What a nanobody needs to hold carbon monoxide dehydrogenase: a walk through its mutants

The target is carbon monoxide dehydrogenase from bacteria, possibly one domain of it: MISLGLNLIVHKSIGIVWDFLNNIEAVASCVPTMAKYQLIDDDTLRCDLRLKLGLIPLESKAEVKITRREENRCLKIEGRTEAGDSLKRFGKLKRDTITHLKIAIGFQQVGPKETLIDFQLRAQAEGQLKRVYDSIIRGQREKMERQFIANLELRLGVKTFVQARKQDSDRPVCM
The binder is a nanobody of 113 residues, numbered straight along the chain, and it starts as: DVQLVESGGGLVQPGGSLRLSCAASESTLSGYLMAWYRQGPGEQRELVAVIFSNGNTYYADSVKGRFTISRDNAKNMVYLLMSNLRPEDTAVYYCNRDMNEPWGQGTQVTVSS

The two are predicted to dock like this:
Amino acid sequence: MISLGLNLIVHKSIGIVWDFLNNIEAVASCVPTMAKYQLIDDDTLRCDLRLKLGLIPLESKAEVKITRREENRCLKIEGRTEAGDSLKRFGKLKRDTITHLKIAIGFQQVGPKETLIDFQLRAQAEGQLKRVYDSIIRGQREKMERQFIANLELRLGVKTFVQARKQDSDRPVCM
Amino acid sequence: DVQLVESGGGLVQPGGSLRLSCAASESTLSGYLMAWYRQGPGEQRELVAVIFSNGNTYYADSVKGRFTISRDNAKNMVYLLMSNLRPEDTAVYYCNRDMNEPWGQGTQVTVSS
Repeated sequence: MISLGLNLIVHKSIGIVWDFLNNIEAVASCVPTMAKYQLIDDDTLRCDLRLKLGLIPLESKAEVKITRREENRCLKIEGRTEAGDSLKRFGKLKRDTITHLKIAIGFQQVGPKETLIDFQLRAQAEGQLKRVYDSIIRGQREKMERQFIANLELRLGVKTFVQARKQDSDRPVCM
Repeated sequence: DVQLVESGGGLVQPGGSLRLSCAASESTLSGYLMAWYRQGPGEQRELVAVIFSNGNTYYADSVKGRFTISRDNAKNMVYLLMSNLRPEDTAVYYCNRDMNEPWGQGTQVTVSS
């Protein structure tokens, strides 16, 4: 199991933030590795993901769907990815080429024009695929987070502030 | 790569109207989120409007009620209808599909008496 979290304070009211992010295209448009996508229906998206490591292009295909929507509070997305040929070669993958994803986006109003957004990603990967992902995360996470934040800031038209994710169980944002 | 070309800018008096156009010659725009941005003198690029592939829209507060984003999928075009223009709307306007792709040249809008 691979887990990533990011907490941001956004200087916009929760309704405005929700109105943009409760759309799977909006979320997809902020992902730095997004190469192209096709909206299957309002809640379901297929996409190609690409990450360059130097001269090596690592590619995956994904299908994701919004599975729960709680207005101004929670958006849950579930999906799967399949490693492309270049990623299979890079990681010497044989059988374990599929990853199951769970994404939770929590929203909490923390001021009249301030919203906390809690991004959580859980990826179920095993064996060699997990080792490959752990390696990529070690080398690329900070860069990808910065680019994701920059994309979100540009789409929302605001500055954001990274906040350390609280691990206190008293304050879950999206269950 | 998608190459977007903005057009329709110009000099207009306060209170006037303009319609900006965004075209792509070698890629389809339908099925994608499209957006307009603007950059004023000495300022950072800022969002103006978004249109989702399902037709829903999202506007910056400063233009809501005055600007309308629209798309014509048959013509592979995206538009920004700007009404009741103010001097503060003076900027180079850009359309965008993908944050990872190069920005176009933009189209200048100047609102001056």

Look first at the site. The target offers helix residues I16, D19, F20, E25 and A26, strand residues K36, Y37 and L39, and loop residues N23, M34 and D42, with R155 on a helix near its far end. It is a mixed surface: greasy patches beside acids. In the starting binder, CDR2 supplies F52, S53 and Y58, CDR1 supplies Y32 and L33, and CDR3 supplies M99. Every structure and every verdict on binding here is computed, not measured at the bench. Each mutant is compared with the incumbent, the best design so far, and replaces it only if it is predicted to bind better.

Begin in CDR2, where the binder's Y58 rests on the target's I16 and F20. If the Y58W variant were made, would it lose grip on the target?

Prediction: No, its grip would tighten, and by a large margin, so W58 enters the incumbent. W58 packs on the target's I16, D19 and F20, and its side chain hydrogen-bonds to the backbone of I16. The pose shifts too: the binder's N54 now meets L39 and its N56 bonds to N23, while Y32 and the backbone of L33 let go of some contacts. A likely reason is the larger aromatic surface of tryptophan against a largely nonpolar patch.

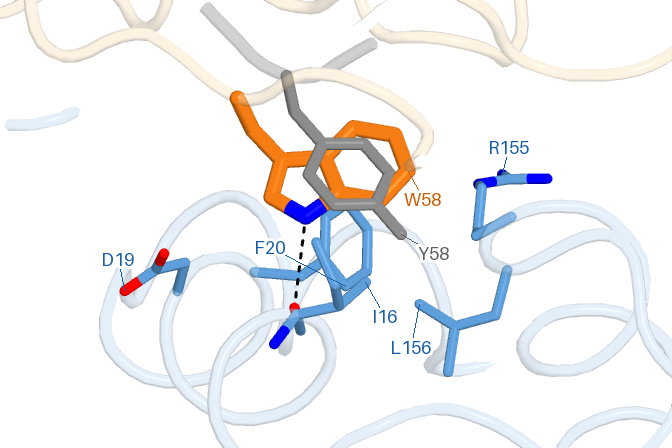
Y58W in close-up, with the old binder side chain in gray, the new one in orange and target residues I16, D19, F20, R155 and L156 in blue. These views use one predicted model apiece and draw its polar contacts as dashes; only those that persist from model to model count as bonds in the text.

Now three mutations together: L33F in CDR1, S53K in CDR2 and M99F in CDR3. Quick sanity check on L33F, S53K and M99F: gain, loss, or wash?

Prediction: Loss, a large one, and the incumbent stays. Before the change, L33 packs on the target's E25, S53 bonds to E25 through both backbone and side chain, and M99 holds R155. For the mutant, the model settles on no placement it trusts, so there are no new contacts to read. The three cannot be separated, though two bulky rings arriving at once may simply be hard to fit.

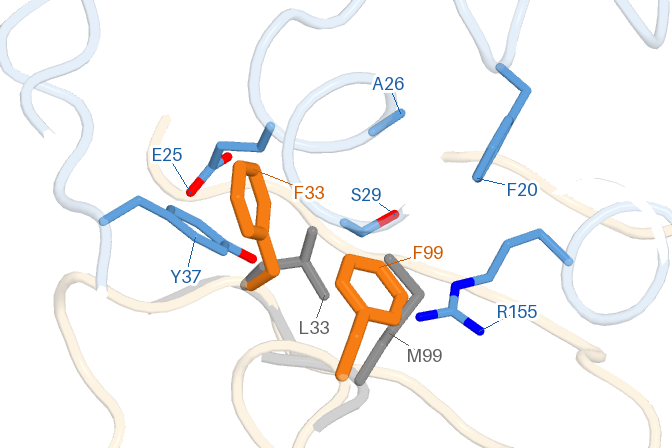
M99F and L33F laid onto the earlier design's pose, near target residues F20, E25, A26, S29, Y37 and R155.

Next come F52L and S53N in CDR2 with D98G in CDR3. I'm tempted to drop this mutant from the panel. Would that mean missing a better binder?

Prediction: No, drop it; binding declines sharply. In the incumbent, F52 covers the target's N23, E25 and A26, S53 bonds to E25, and D98 only grazes Y37. Again the model offers no reliable arrangement for the mutant. Leucine has no aromatic ring, so weaker cover over that patch is a plausible part of the loss, but only a part we can guess at.

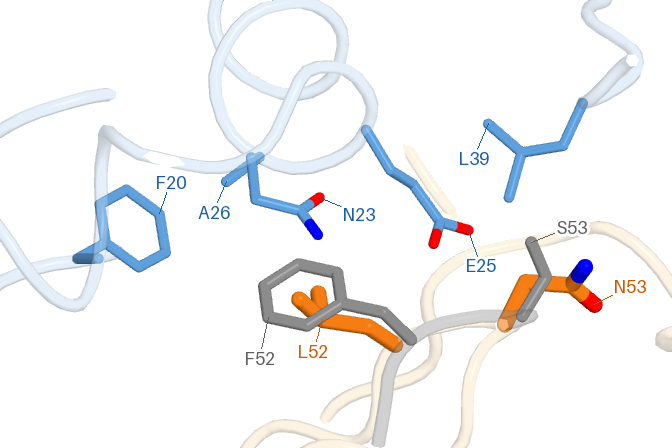
F52L and S53N in close-up, with target residues F20, N23, E25, A26 and L39.

Take S53P and W58F in CDR2 with N100H in CDR3. Classify this variant as affinity-enhancing, affinity-reducing, or neutral toward the target.

Prediction: Affinity-reducing, strongly so. The incumbent's S53 bonds to the target's E25, W58 packs on I16, D19 and F20 and bonds to the backbone of I16, and N100 makes only slight contact with R155. The mutant's pose is too uncertain to interpret. Still, phenylalanine has no polar group to replace the tryptophan's side-chain hydrogen bond, and proline has none to replace the serine's, which may contribute.

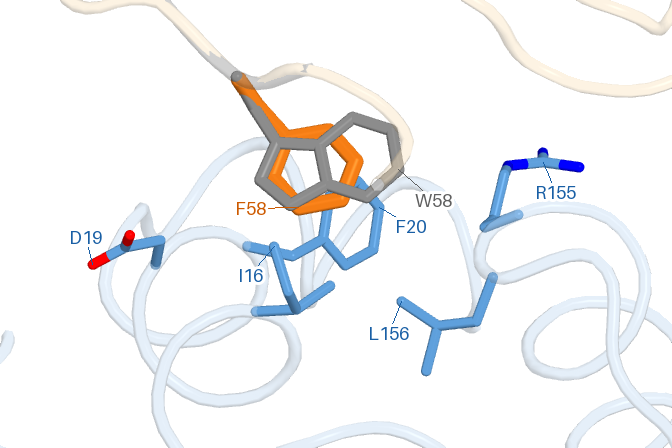
W58F laid onto the earlier design's pose, with target residues I16, D19, F20, R155 and L156.

Here is a single mutation, at a CDR2 residue whose side chain bonds to the target's N23. If the N56A variant were made, would it lose grip on the target?

Prediction: Yes, its grip would loosen, and by a lot. A56 makes only glancing contact with N23. The inference is simple: alanine's small nonpolar side chain cannot hydrogen-bond, so the polar link goes and little replaces it.

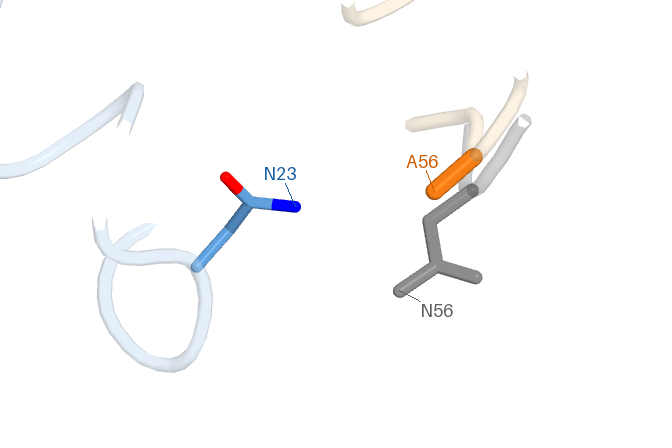
N56A in close-up, beside target residue N23.

Two positions earlier, the binder's N54 packs on the target's L39 and hydrogen-bonds to D42. Quick sanity check on N54Y: gain, loss, or wash?

Prediction: Loss, again large. No dependable pose emerges for Y54, so we cannot say which contacts survive. Tyrosine is much bulkier than asparagine, and that size is the likeliest problem in a spot the smaller side chain already fills.

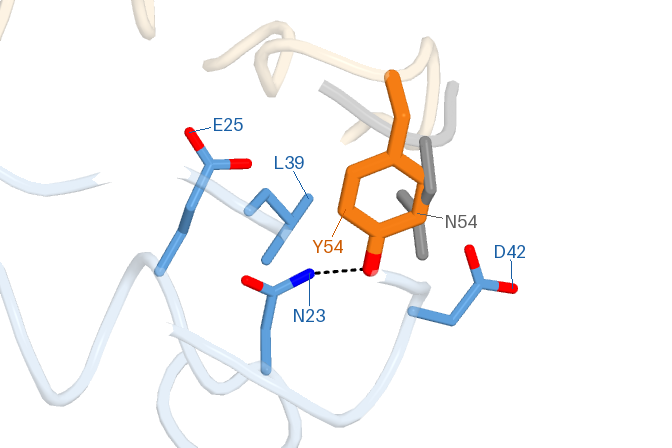
N54Y in close-up, with target residues N23, E25, L39 and D42.

Back to CDR1, where the binder's L33 packs on the target's E25. I'm tempted to drop L33I from the panel. Would that mean missing a better binder?

Prediction: No, drop it; binding declines, plainly though not drastically. Yet I33 keeps E25 and adds packing on Y37. The contacts do not explain this result, and two side chains so alike in size and polarity give no easy answer.

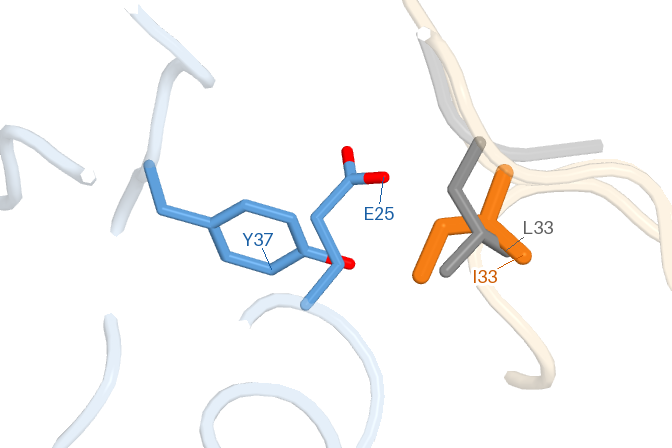
L33I in close-up, with target residues E25 and Y37.

Now F52P and N54Q in CDR2, joined by D98S in CDR3. Classify this variant as affinity-enhancing, affinity-reducing, or neutral toward the target.

Prediction: Affinity-reducing, by a clear margin. F52 gives up its packing on the target's N23, E25 and A26, and P52 only skims the first two. Q54 keeps L39 but trades the bond to D42 for backbone bonds to N23 and E25; S98 touches R155 lightly. As the pose shifts, W58 loses its bond to I16 and N56 its bond to N23, while Y32 regains Y37. Losing the aromatic ring at 52 may matter, but the trio hides each share.

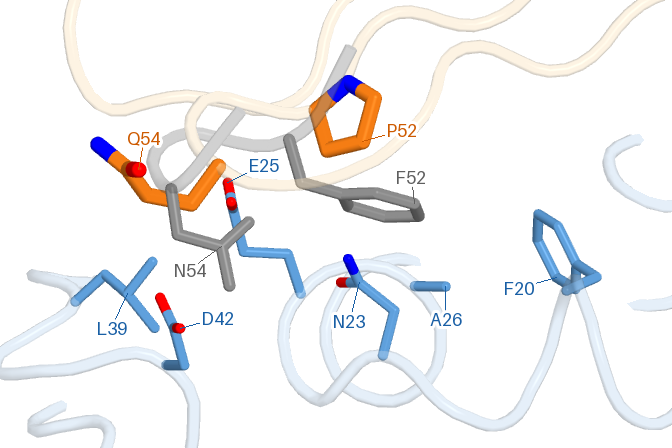
N54Q and F52P in close-up, with target residues F20, N23, E25, A26, L39 and D42.

Consider L33W in CDR1 with N54Y and W58L in CDR2. If this variant were made, would it lose grip on the target?

Prediction: Yes, its grip would loosen greatly. The incumbent's contacts at stake are L33 on the target's E25, N54 with L39 and D42, and W58 on I16, D19 and F20. The model finds no convincing replacement for them. N54Y is already predicted harmful alone; leucine at 58 also gives up aromatic surface and polarity, though its separate effect is unknown.

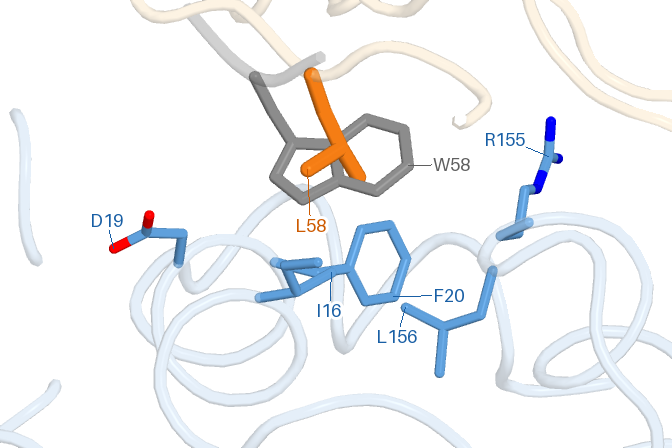
W58L in close-up, with target residues I16, D19, F20, R155 and L156.

Next, L33M in CDR1, N56F in CDR2 and N100R in CDR3. Quick sanity check on L33M, N56F and N100R: gain, loss, or wash?

Prediction: Gain, a clear one, and all three mutations join the incumbent. M33 still packs on the target's E25. F56 swaps the bond to N23 for packing on D42. R100 turns a faint touch on R155 into packing on M34, with side-chain hydrogen bonds to the backbone of M34 and A35. The binder's D61 loses its salt bridge with K12. Arginine's long, polar side chain plausibly helps, but nothing here isolates it.

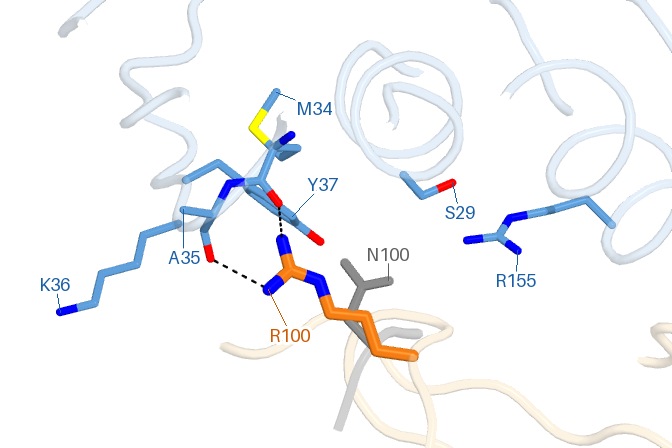
N100R in close-up, with target residues S29, M34, A35, K36, Y37 and R155.

So test that CDR3 position alone. I'm tempted to drop R100F from the panel. Would that mean missing a better binder?

Prediction: No, it binds about the same, and the incumbent keeps R100. F100 still packs on the target's M34 but loses the bonds to the backbone of M34 and A35. Elsewhere Y32 picks up Y37, M33 gains a backbone bond to E25 and packing on S29, and M99 leaves F20. Those gains may offset the lost bonds, so arginine's charge does not look essential.

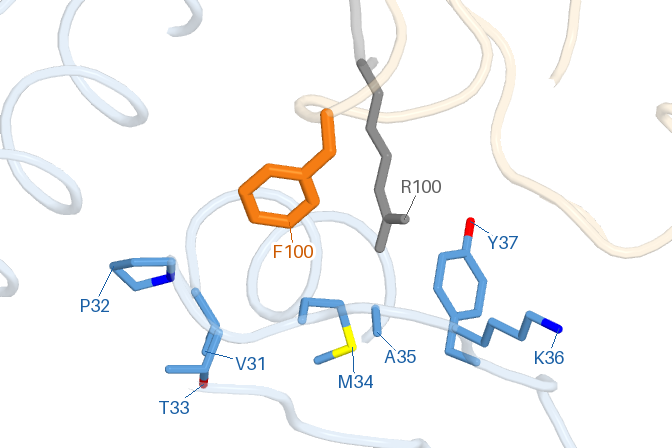
R100F in close-up, with target residues V31, P32, T33, M34, A35, K36 and Y37.

Return to the CDR2 asparagine that sits by the target's L39 and D42. Classify the N54D variant as affinity-enhancing, affinity-reducing, or neutral toward the target.

Prediction: Affinity-reducing, by a large margin. D54 has no pose worth trusting. The change puts a negative charge where the incumbent's neutral side chain bonds to D42, itself an acid, so repulsion is the natural suspicion.

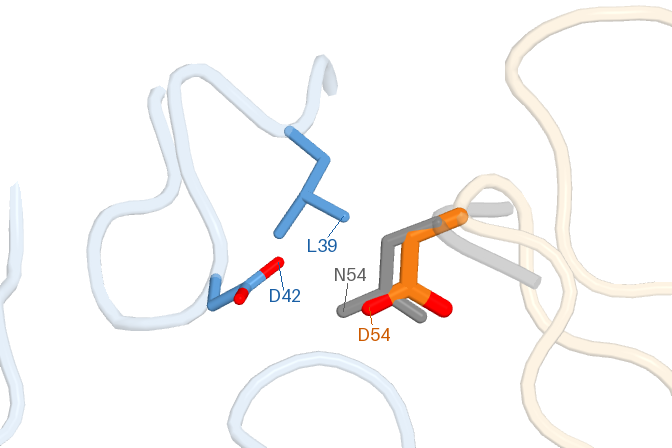
N54D in close-up, with target residues L39 and D42.

Now S53D and Y59I in CDR2 with M99F in CDR3. If this variant were made, would it lose grip on the target?

Prediction: Yes, its grip would loosen severely. In the incumbent, S53 bonds to the target's E25, Y59 merely brushes I16, and M99 packs on F20, S29 and R155 with a backbone bond to R155. The mutant's interface cannot be modelled with confidence. An acid at 53 would face the acidic E25, a likely liability, but the other two mutations share the blame in unknown measure.

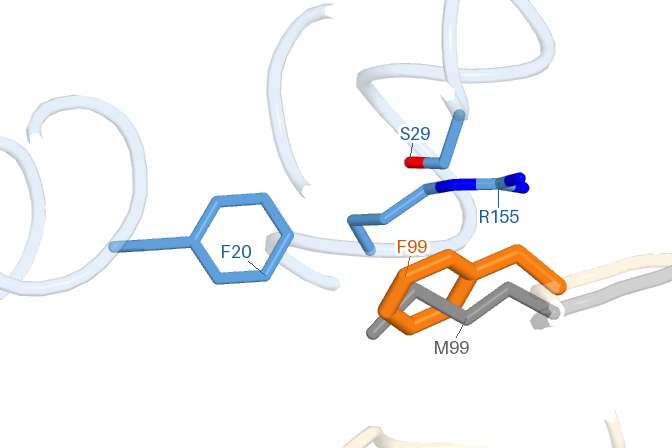
M99F laid onto the earlier design's pose, with target residues F20, S29 and R155.

Three more together: M33L in CDR1, W58Y in CDR2 and D98G in CDR3. Quick sanity check on M33L, W58Y and D98G: gain, loss, or wash?

Prediction: Loss, and a heavy one. Y58 still packs on the target's D19 and F20 but loses I16 altogether, both packing and bond. G98 gives up D98's hydrogen bond to Y37. L33 does gain backbone bonds to E25 and Y37, yet N54 leaves L39 and the binder's K64 loses its salt bridge with D19. Tyrosine's smaller aromatic surface is one plausible cause among several.

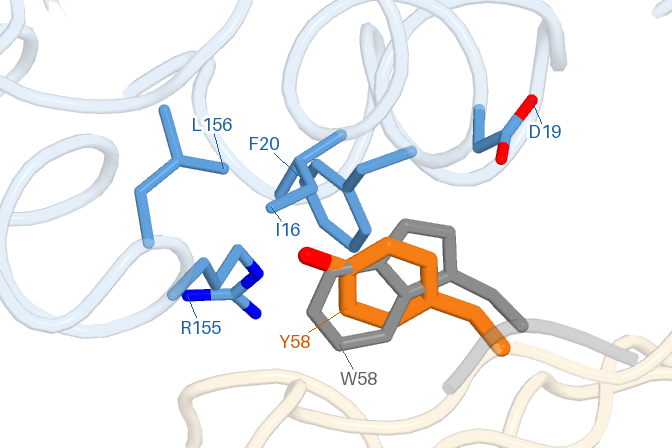
W58Y in close-up, with target residues I16, D19, F20, R155 and L156.

Finally in this series, F56N in CDR2 with D98G and M99I in CDR3. I'm tempted to drop this mutant from the panel. Would that mean missing a better binder?

Prediction: Yes, keep it; it binds better, by a clear margin, and all three mutations are carried forward. N56 restores the bond to the target's N23 in place of packing on D42. I99 moves to M34 and Y37, leaving F20, S29 and R155, while G98 loses the bond to Y37. M33 gains F20 and a backbone bond to E25, and Y32 gains Y37; R100 loses its bond to M34's backbone. Nonpolar isoleucine suits M34 and the ring of Y37, but the credit stays shared.

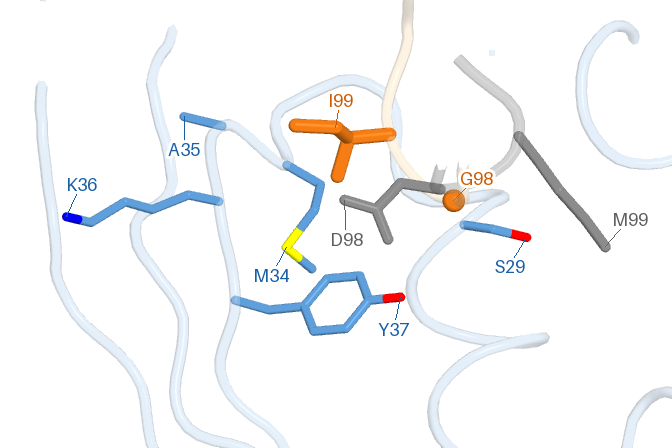
M99I and D98G, with the old binder laid onto the new pose, near target residues S29, M34, A35, K36 and Y37.

That last mutant is the overall best, predicted to bind far better than the start, and it carries L33M, Y58W, D98G, M99I and N100R: DVQLVESGGGLVQPGGSLRLSCAASESTLSGYMMAWYRQGPGEQRELVAVIFSNGNTWYADSVKGRFTISRDNAKNMVYLLMSNLRPEDTAVYYCNRGIREPWGQGTQVTVSS

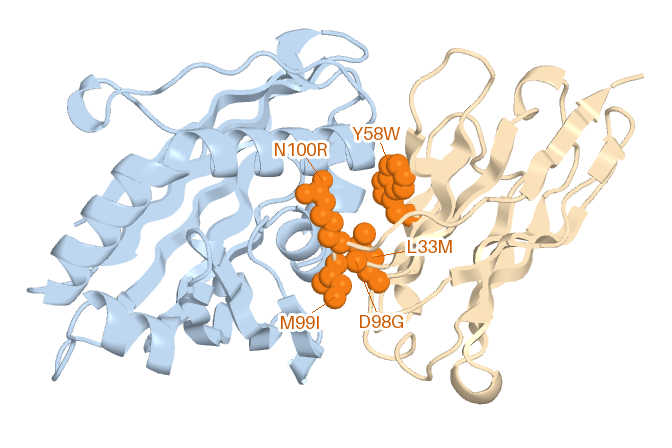
The whole final complex, with the target in pale blue, the binder in pale orange and the side chains that differ from the start as orange spheres.

So what does this target want from a binder? The predictions favor a CDR2-centred grip. Position 58 wants tryptophan, over the target's I16, D19 and F20; the gain from tyrosine is isolated, while the losses with phenylalanine, leucine and the return to tyrosine come in company. Position 54 wants a small, neutral, polar side chain beside L39 and D42: tyrosine and aspartate each fail alone. Position 56 favors asparagine, bonding to N23, over alanine, though phenylalanine is tolerated within one improved trio. Keep F52 as an aromatic cover and S53 as a small partner for E25; their replacements all fare worse, but always in groups. At 33, methionine appears in both improved trios' designs, and isoleucine alone is worse than leucine. At 99, isoleucine looks promising and phenylalanine doubtful, neither tested alone. Position 100 accepts arginine or phenylalanine about equally, and glycine at 98 appears in both better and worse mutants, so its value stays open. Above all, avoid adding acids near E25 and D42, or bulk at 54.